Designing a minibinder for a thioredoxin domain

A loop phenylalanine stands out on this target, a thioredoxin domain-containing protein from Pseudobdellovibrionaceae, and several side chains of the 92-residue starting binder gather around its ring. The structures and binding effects described here are plausible, but all are computed and none is measured.

Target: MAAEFFEAYNFEQITDEEFAVKINANENADKLVCVFFWGHDCPNCEVAKKVLVDRKAEVDQLDMKWYQANIYEDFNLATRFGIFGIPIFIFFKNGKKLGKISPFPGFEPFYEAVSKLL

Starting binder: GEEYLEKMKAAKTDEERQYYFWQYMNGDEEPFNGGGDDDNDEGVDYDAMEREAIRKFEIFLKNFPPSAPFLKYFYKMFLFMLRVIRQRRARQ

Co-folded model of the target and the binder:
Amino acid sequence: MAAEFFEAYNFEQITDEEFAVKINANENADKLVCVFFWGHDCPNCEVAKKVLVDRKAEVDQLDMKWYQANIYEDFNLATRFGIFGIPIFIFFKNGKKLGKISPFPGFEPFYEAVSKLL
Amino acid sequence: GEEYLEKMKAAKTDEERQYYFWQYMNGDEEPFNGGGDDDNDEGVDYDAMEREAIRKFEIFLKNFPPSAPFLKYFYKMFLFMLRVIRQRRARQ
Repeated sequence: MAAEFFEAYNFEQITDEEFAVKINANENADKLVCVFFWGHDCPNCEVAKKVLVDRKAEVDQLDMKWYQANIYEDFNLATRFGIFGIPIFIFFKNGKKLGKISPFPGFEPFYEAVSKLL
Repeated sequence: GEEYLEKMKAAKTDEERQYYFWQYMNGDEEPFNGGGDDDNDEGVDYDAMEREAIRKFEIFLKNFPPSAPFLKYFYKMFLFMLRVIRQRRARQ
């Protein structure tokens, strides 16, 4: 399932060192940005990945820029955002945090929440 | 609380169990939450947060057989949580 997710989605990786530069990049001006924080040995992360693949047509309609981070491999990024558990989706616009979704609540609550931010 | 422990006991999959474990440990926060993720943690008592996380995890362990195969996921999650709490305390 994880392999299918990364084959279907080419979410750009983001690290703590890159975070400010990428979140404030000109290409992201006035766009909703979602950072998907995940890790290994995380069953709810695997469900989130599966659902995003299964509902890709609807996910693709959400006009937003995606990033992803394997948070177990970037502890500084976890510390920056106080990430105490995964998965977590954090949303930004113009460099400012708008909110977060954690844990993954299923597609419909996820989709509804994101739609309100667009 | 105790309702999430019962939901974890009733869970039929590791995913469902993790979902309730997270709510149990995180103090029942709604999935979507607007709010500050910036560096401003003024007034946060990380020592209390650590003590509460440890207390909750000890209670959690008492509710499941030590041989349960899913415990490896929860140990990993718990240790990661403690590491983040401790690092944020150090930067505070």

That phenylalanine is the target's Phe84. Every substitution below is in the binder, and the partners it touches are the target's. Each design is compared with the reference, the best design so far, which at first is the starting binder.

Is Asp14Phe with Glu15Ile a predicted upgrade? In the binder's second helix, Asp14 touches target Pro43, while Glu15 touches Pro43, Asn44 and Val47 and hydrogen-bonds to Asn44. No, it is a large predicted downgrade. Phe14 finds no steady partner, and Ile15 keeps Pro43 and Val47 but loses Asn44. This edge of the site may prefer polar side chains, though either substitution could be responsible.

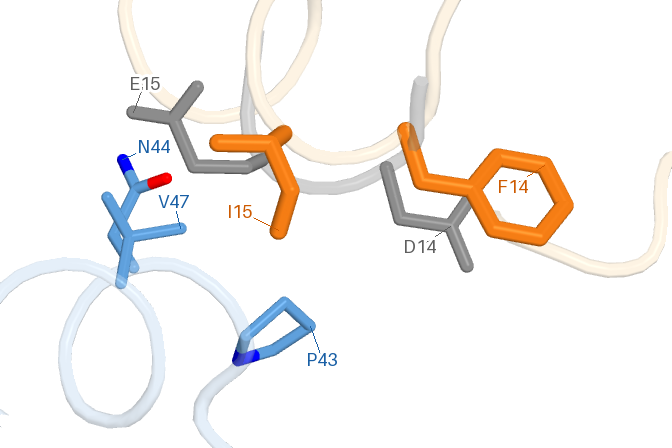
Glu15Ile and Asp14Phe beside target Pro43, Asn44 and Val47, with old side chains gray, new ones orange and target residues blue. In every panel, a dashed line is a polar contact in that particular model; the text counts only contacts that most of the models share.

Is the Glu15Val, Phe80Tyr design expected to bind worse? Glu15 bonds to target Asn44, and Phe80, in the fourth helix, lies against Ile71, Tyr72 and Ala78. Yes, it is predicted to be much worse. Val15 loses Asn44. Tyr80 adds Phe75, Ile83 and Phe84 and bonds to the Ile83 backbone, so extra contacts guarantee nothing. The cost may lie in the lost polar partner, or in crowding a hydroxyl into a hydrophobic patch.

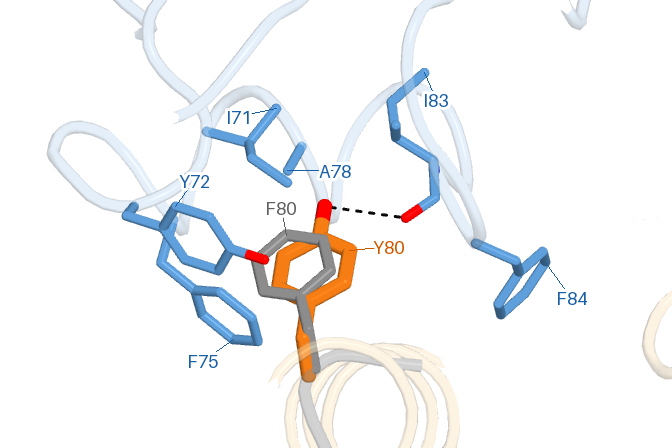
Phe80Tyr among target Ile71, Tyr72, Phe75, Ala78, Ile83 and Phe84.

What do Glu15Gln and Gln18Leu do to predicted affinity? Glu15 bonds to target Asn44, and Gln18, a helical turn away, bonds to the backbone of Asn44 and Ile86. They lower it. Gln15 touches Val47 and bonds to Asn44 through its backbone. Leu18 rests against Pro43 and Asn44, but its side chain cannot hydrogen-bond, which probably leaves target backbone groups unsatisfied.

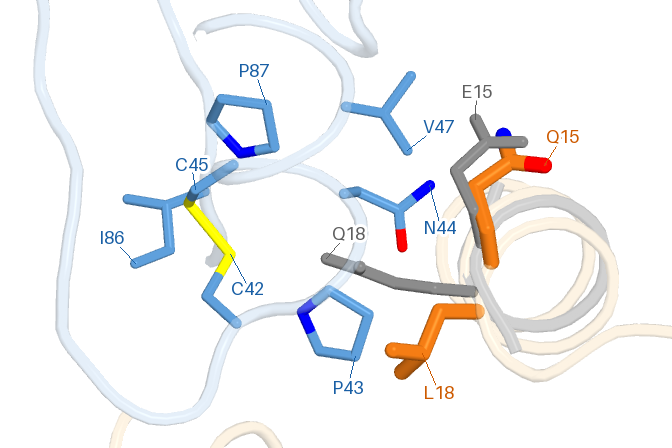
Gln18Leu and Glu15Gln near target Pro43, Asn44, Val47 and Ile86.

Do Asp14Phe and Trp22Leu leave predicted affinity intact? Asp14 touches target Pro43, while Trp22, also in the second helix, covers Phe84, Gly85, Ser102 and Pro103 and bonds to Ser102. No, predicted affinity drops sharply. Phe14 again lacks a steady partner, and Leu22 only grazes Asn44. Leucine offers neither the ring's reach nor a polar group, but Asp14Phe has now appeared in two large declines and may share the blame.

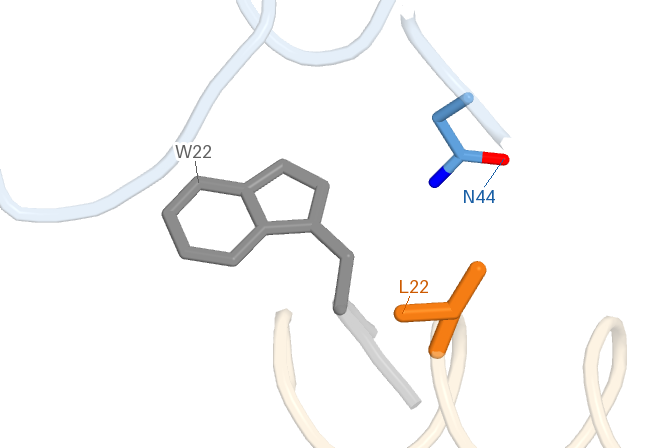
Trp22Leu near target Asn44, with the old binder laid onto the new pose.

With Asn33Asp and Asp37Val, would modelled binding suffer? Asn33, in the binder's strand, touches target Lys100 and pairs with it backbone to backbone; Asp37, in a loop, has no steady partner. No, it is predicted to hold about steady. Asp33 keeps the pairing, which needs no particular side chain, and Val37 just brushes Lys97. A negative charge beside Lys100 brings no evident gain.

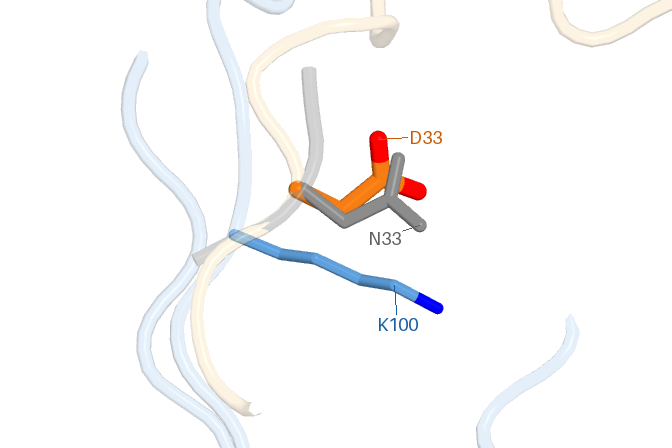
Asn33Asp beside target Lys100.

Is Pro31Val with Gly36Lys a predicted upgrade? Both sit in loops, where Pro31 touches target Pro105 and shares a backbone hydrogen bond with Ser102, and Gly36 grazes Lys97. No, it is a sideways move in the model. Val31 preserves both interactions, so the proline ring seems dispensable. Lys36 finds no steady partner, although binder Asp39 gains a salt bridge to Lys97.

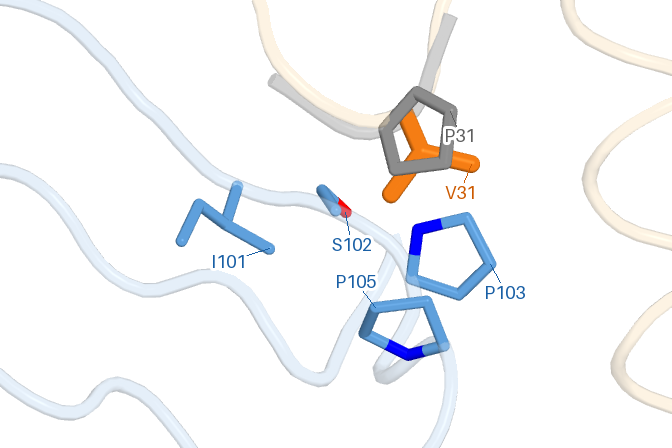
Pro31Val near target Ile101, Ser102, Pro103 and Pro105.

Is the Glu15Met, Ile85Leu design expected to bind worse? Glu15 spans target Pro43, Asn44 and Val47, and Ile85, in the fourth helix, meets Phe84. Yes, its predicted binding is worse. Leu85 still meets Phe84, while Met15 touches Asn44 and Val47 without the hydrogen bond. A third hydrophobic replacement at 15 thus accompanies a decline, hinting that polarity matters there.

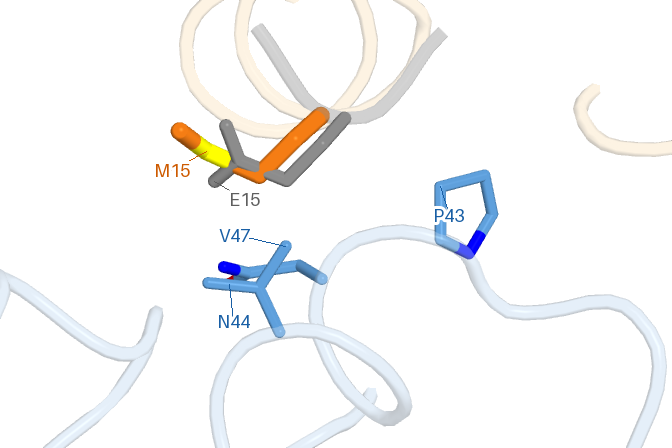
Glu15Met beside target Pro43, Asn44 and Val47.

What do Tyr19Trp and Asp37Glu do to predicted affinity? Tyr19, in the second helix, leans on target Pro103, and Asp37 has no steady partner. They leave it essentially unchanged. Trp19 extends to Pro105, as suits a broad ring against prolines, and Glu37 skims Lys97. Any gain may be offset, since binder Trp22 loses its Ser102 bond and Phe32 loses Lys100 and Leu117.

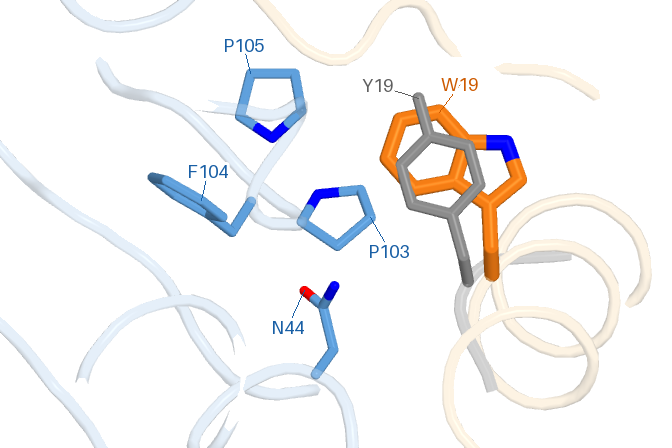
Tyr19Trp near target Asn44, Pro103, Phe104 and Pro105.

Do Gln18Asn and Arg91Phe leave predicted affinity intact? Gln18 bridges the backbone of target Asn44 and Ile86, and Arg91, at the end of the fourth helix, touches Thr79. No, predicted affinity drops. Phe91 keeps Thr79. Asn18 touches Pro43 and still bonds to Asn44, but no longer to Ile86, suggesting that an amide one carbon shorter cannot span the gap.

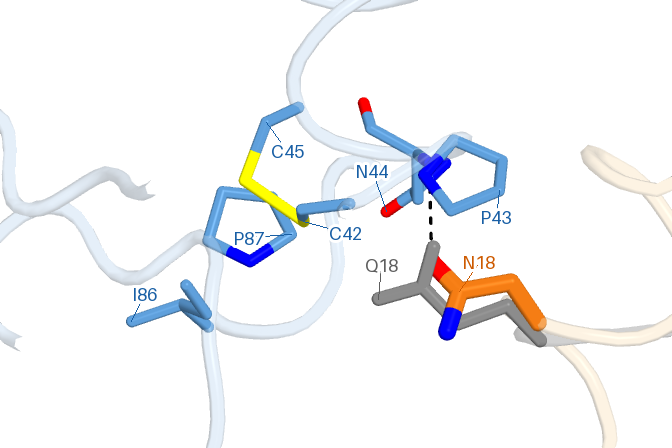
Gln18Asn near target Pro43, Asn44 and Ile86.

With Glu15Gln and Phe32Tyr, would modelled binding suffer? Glu15 bonds to target Asn44, and Phe32, in the strand, lies against Lys100, Ile101, Ala113 and Leu117. No, it is predicted to stay about level. Tyr32 retains Ile101 and Ala113. Gln15 keeps the same neighbours without the hydrogen bond, so neither that bond nor the charge seems essential. This points toward Leu18 as the trouble in the earlier Glu15Gln design.

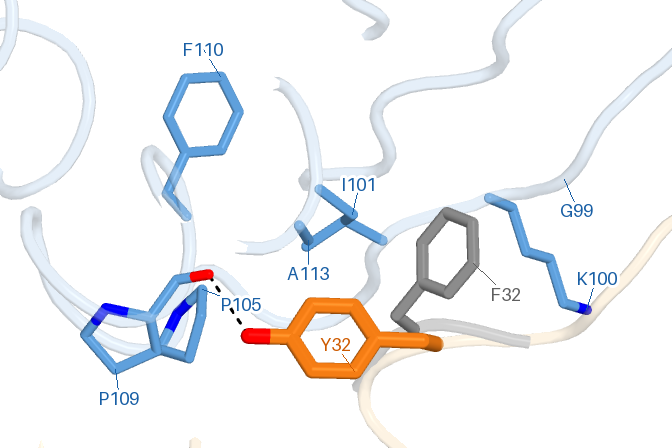
Phe32Tyr near target Lys100, Ile101 and Ala113.

Is Trp22Asn with Gly34Arg a predicted upgrade? Trp22 covers target Phe84, Gly85, Ser102 and Pro103, while Gly34, in the strand, grazes Leu98 and Gly99. Yes, it is an upgrade in the model, and this design becomes the reference, with both substitutions carried forward. Asn22 keeps Pro103 and bonds to the Ile86 backbone, which a leucine side chain cannot do. Arg34 only brushes Leu98, Gly99 and Lys116, and binder Met77 now meets Cys42. The new bond is an appealing explanation, but neither substitution is tested alone.

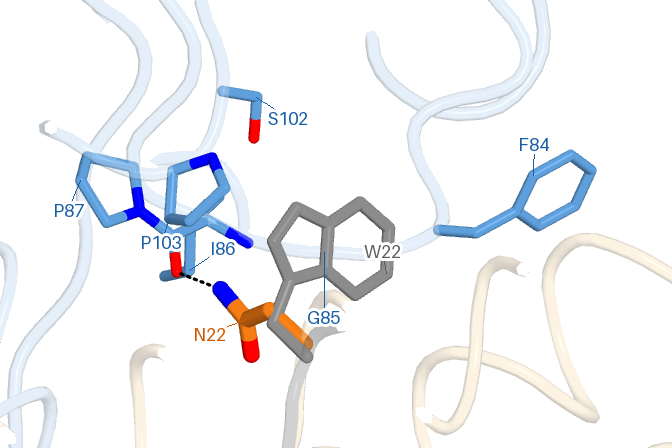
Trp22Asn near target Phe84, Gly85, Ile86, Ser102 and Pro103.

Is the Tyr73Ala, Met77Gln design expected to bind worse? In the fourth helix, Tyr73 covers target Asp41 and Pro43, and Met77 touches Cys42. Yes, it is predicted to be worse. Ala73 reaches only Asp41, and Gln77 trades Cys42 for Gly85. Both changes remove nonpolar contact around Cys42 and Pro43, a likely source of the loss.

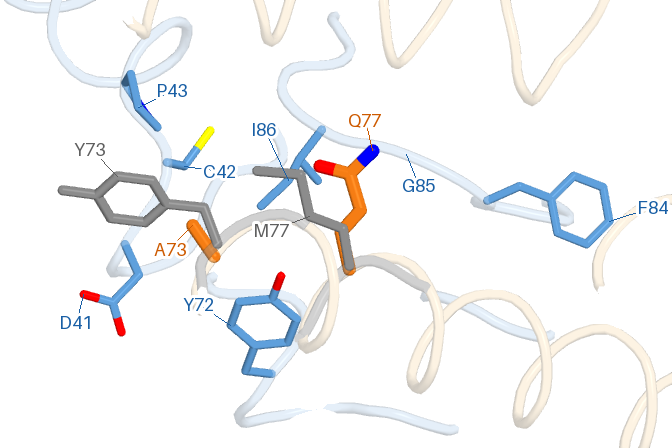
Met77Gln and Tyr73Ala near target Asp41, Cys42, Pro43 and Gly85.

What do Glu15Asp and Arg83Phe do to predicted affinity? Glu15 bonds to target Asn44, and Arg83, in the fourth helix, lies along Phe75. They leave it much the same. The shorter Asp15 still bonds to Asn44 and touches Pro43 and Val47. Phe83 meets Phe75, but binder Val84 and Gln87 lose that ring, so the aromatic pairing may simply replace other contacts.

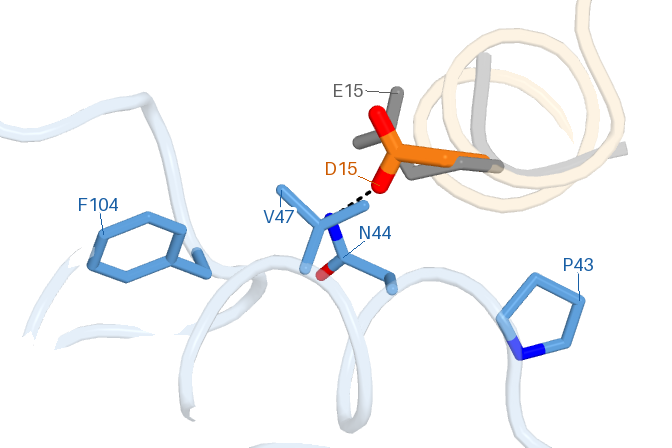
Glu15Asp near target Pro43, Asn44 and Val47.

Do Glu15Gln and Gln18Met leave predicted affinity intact? Glu15 bonds to the side chain of target Asn44, and Gln18 to the backbone of Asn44 and Ile86. No, predicted affinity falls. Gln15 keeps its neighbours and Met18 touches Cys42, Pro43 and Asn44, but neither makes those bonds. Since Gln15 was tolerated before, methionine is the likelier cause, having glutamine's reach without its amide.

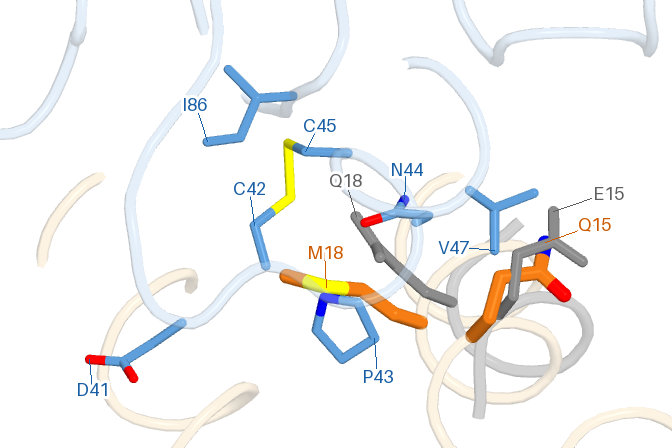
Gln18Met and Glu15Gln near target Cys42, Pro43, Asn44, Val47 and Ile86.

With Tyr19Phe and Lys76Val, would modelled binding suffer? In this reference Tyr19 touches target Pro103, Phe104 and Pro105, while Lys76, in the fourth helix, touches Tyr72 and forms a salt bridge with Asp41. Yes, it is predicted to suffer. Phe19 keeps only Pro103, and Val76 only Tyr72. The missing charge pair and the reduced coverage of the proline loop could each contribute.

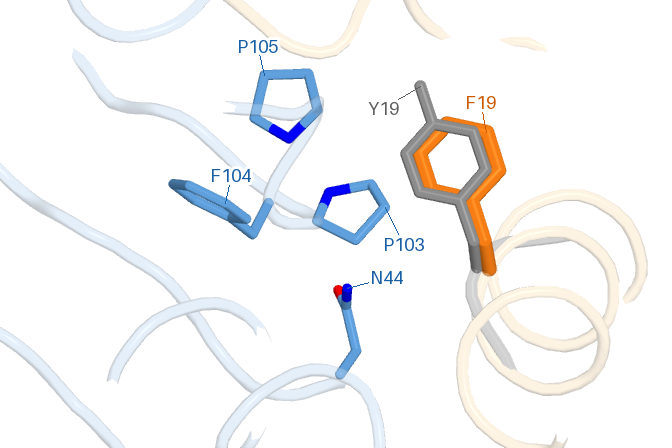
Tyr19Phe near target Pro103, Phe104 and Pro105.

Is Asn33Asp with Phe80Gln a predicted upgrade? Asn33 pairs with the backbone of target Lys100, and Phe80 nestles among Ile71, Tyr72, Phe75 and Ala78. No, it is a steep predicted downgrade. Asp33 keeps the pairing and was tolerated earlier, which directs suspicion to Gln80. It leaves those hydrophobic partners, touches Phe84, and bonds to Thr79 and the Ile83 backbone. Such bonds apparently cannot replace a well-seated nonpolar ring.

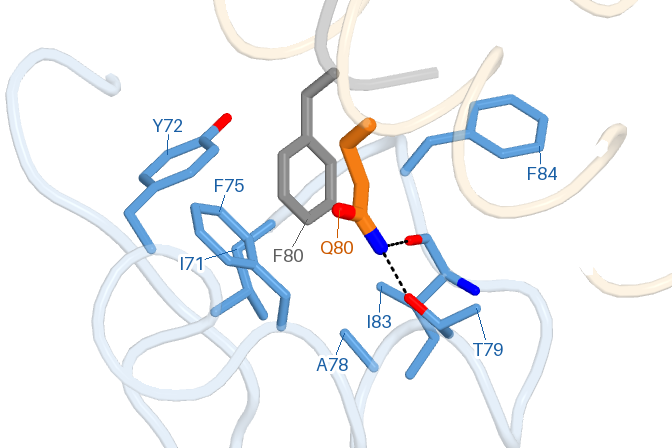
Phe80Gln among target Ile71, Tyr72, Phe75, Ala78, Thr79, Ile83 and Phe84.

Is the Asp14Glu, Phe32Leu design expected to bind worse? Asp14 touches target Pro43, and Phe32 rests against Ile101, Ala113 and Leu117. Yes, the prediction is worse. Glu14 keeps Pro43, while Leu32 exchanges Ile101 for Gly99. Nearby, binder Pro31 and Gly35 lose their backbone bonds to Ser102 and Leu98. An aromatic ring at 32, whether phenylalanine or tyrosine, may help seat the strand.

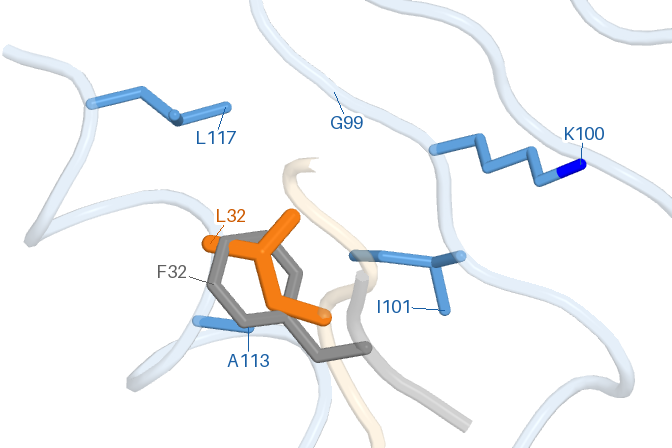
Phe32Leu near target Gly99, Ile101, Ala113 and Leu117.

What do Asn33Gln and Arg83Lys do to predicted affinity? Asn33 touches and pairs with target Lys100, and Arg83 lies along Phe75. They raise it, so both are carried forward in a new reference. Gln33 and Lys83 keep the same partners, while binder Asp38 gains Phe81 and Arg91 loses Thr79. These contacts do not explain the improvement, and neither substitution can be credited alone.

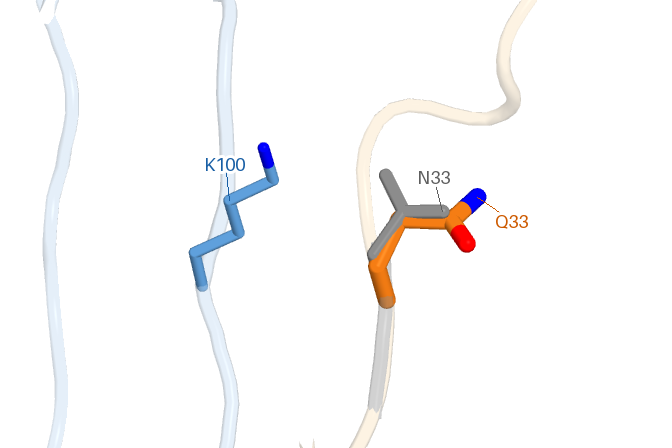
Asn33Gln beside target Lys100.

Do Asn26Leu and Tyr73Ala leave predicted affinity intact? Asn26, in the second helix, grazes target Phe84 and Gly85, and Tyr73 covers Asp41 and Pro43. No, predicted affinity declines. Leu26 settles against Phe84, but Ala73 again loses Pro43. Both designs with Ala73 fare worse, suggesting that the tyrosine ring is useful there.

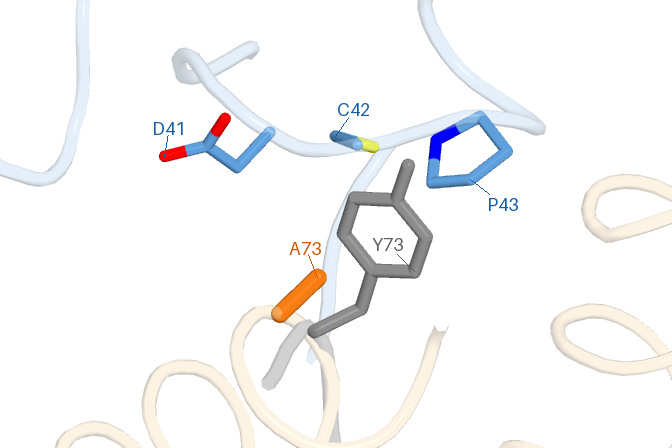
Tyr73Ala beside target Asp41, Cys42 and Pro43.

The best design overall carries Trp22Asn, Asn33Gln, Gly34Arg and Arg83Lys. It is predicted to bind better than the starting binder, with a confidently modelled interface.

Final binder: GEEYLEKMKAAKTDEERQYYFNQYMNGDEEPFQRGGDDDNDEGVDYDAMEREAIRKFEIFLKNFPPSAPFLKYFYKMFLFMLKVIRQRRARQ

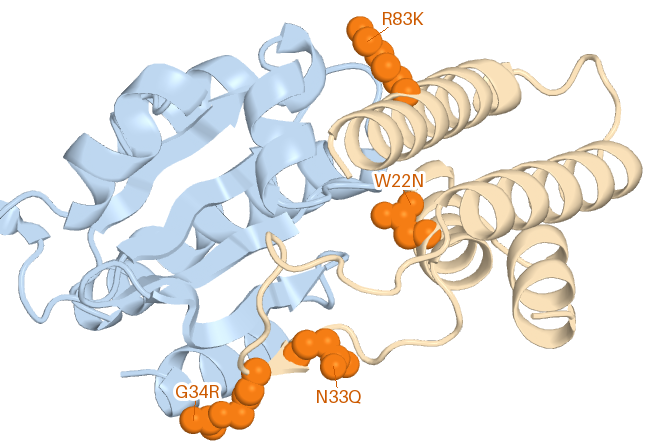
The whole final complex, with the target pale blue, the binder pale orange and side chains that differ from the start as orange spheres.

The predictions favor a binder whose fourth helix covers the target's hydrophobic surface: Phe80 against Ile71, Tyr72, Phe75 and Ala78, with nonpolar residues at 81, 84 and 85 around target Phe84. Binder Tyr73, Lys76 and Met77 supply a ring for Pro43, a positive charge for Asp41 and a nonpolar contact for Cys42.

On the second helix they favor polar side chains: glutamine at 18 to bridge the backbone of target Asn44 and Ile86, asparagine at 22 to bond to Ile86, and glutamate, aspartate or glutamine at 15. Tyrosine or tryptophan suits 19, beside Pro103. Binder residues 31 to 35 pair with the target's backbone and accept varied side chains, though 32 appears to need an aromatic ring.

The changes to avoid, each inferred from paired substitutions, are phenylalanine at 14, hydrophobic residues at 15 or 18, a shorter amide at 18, leucine at 22 or 32, alanine at 73, and tyrosine or glutamine at 80.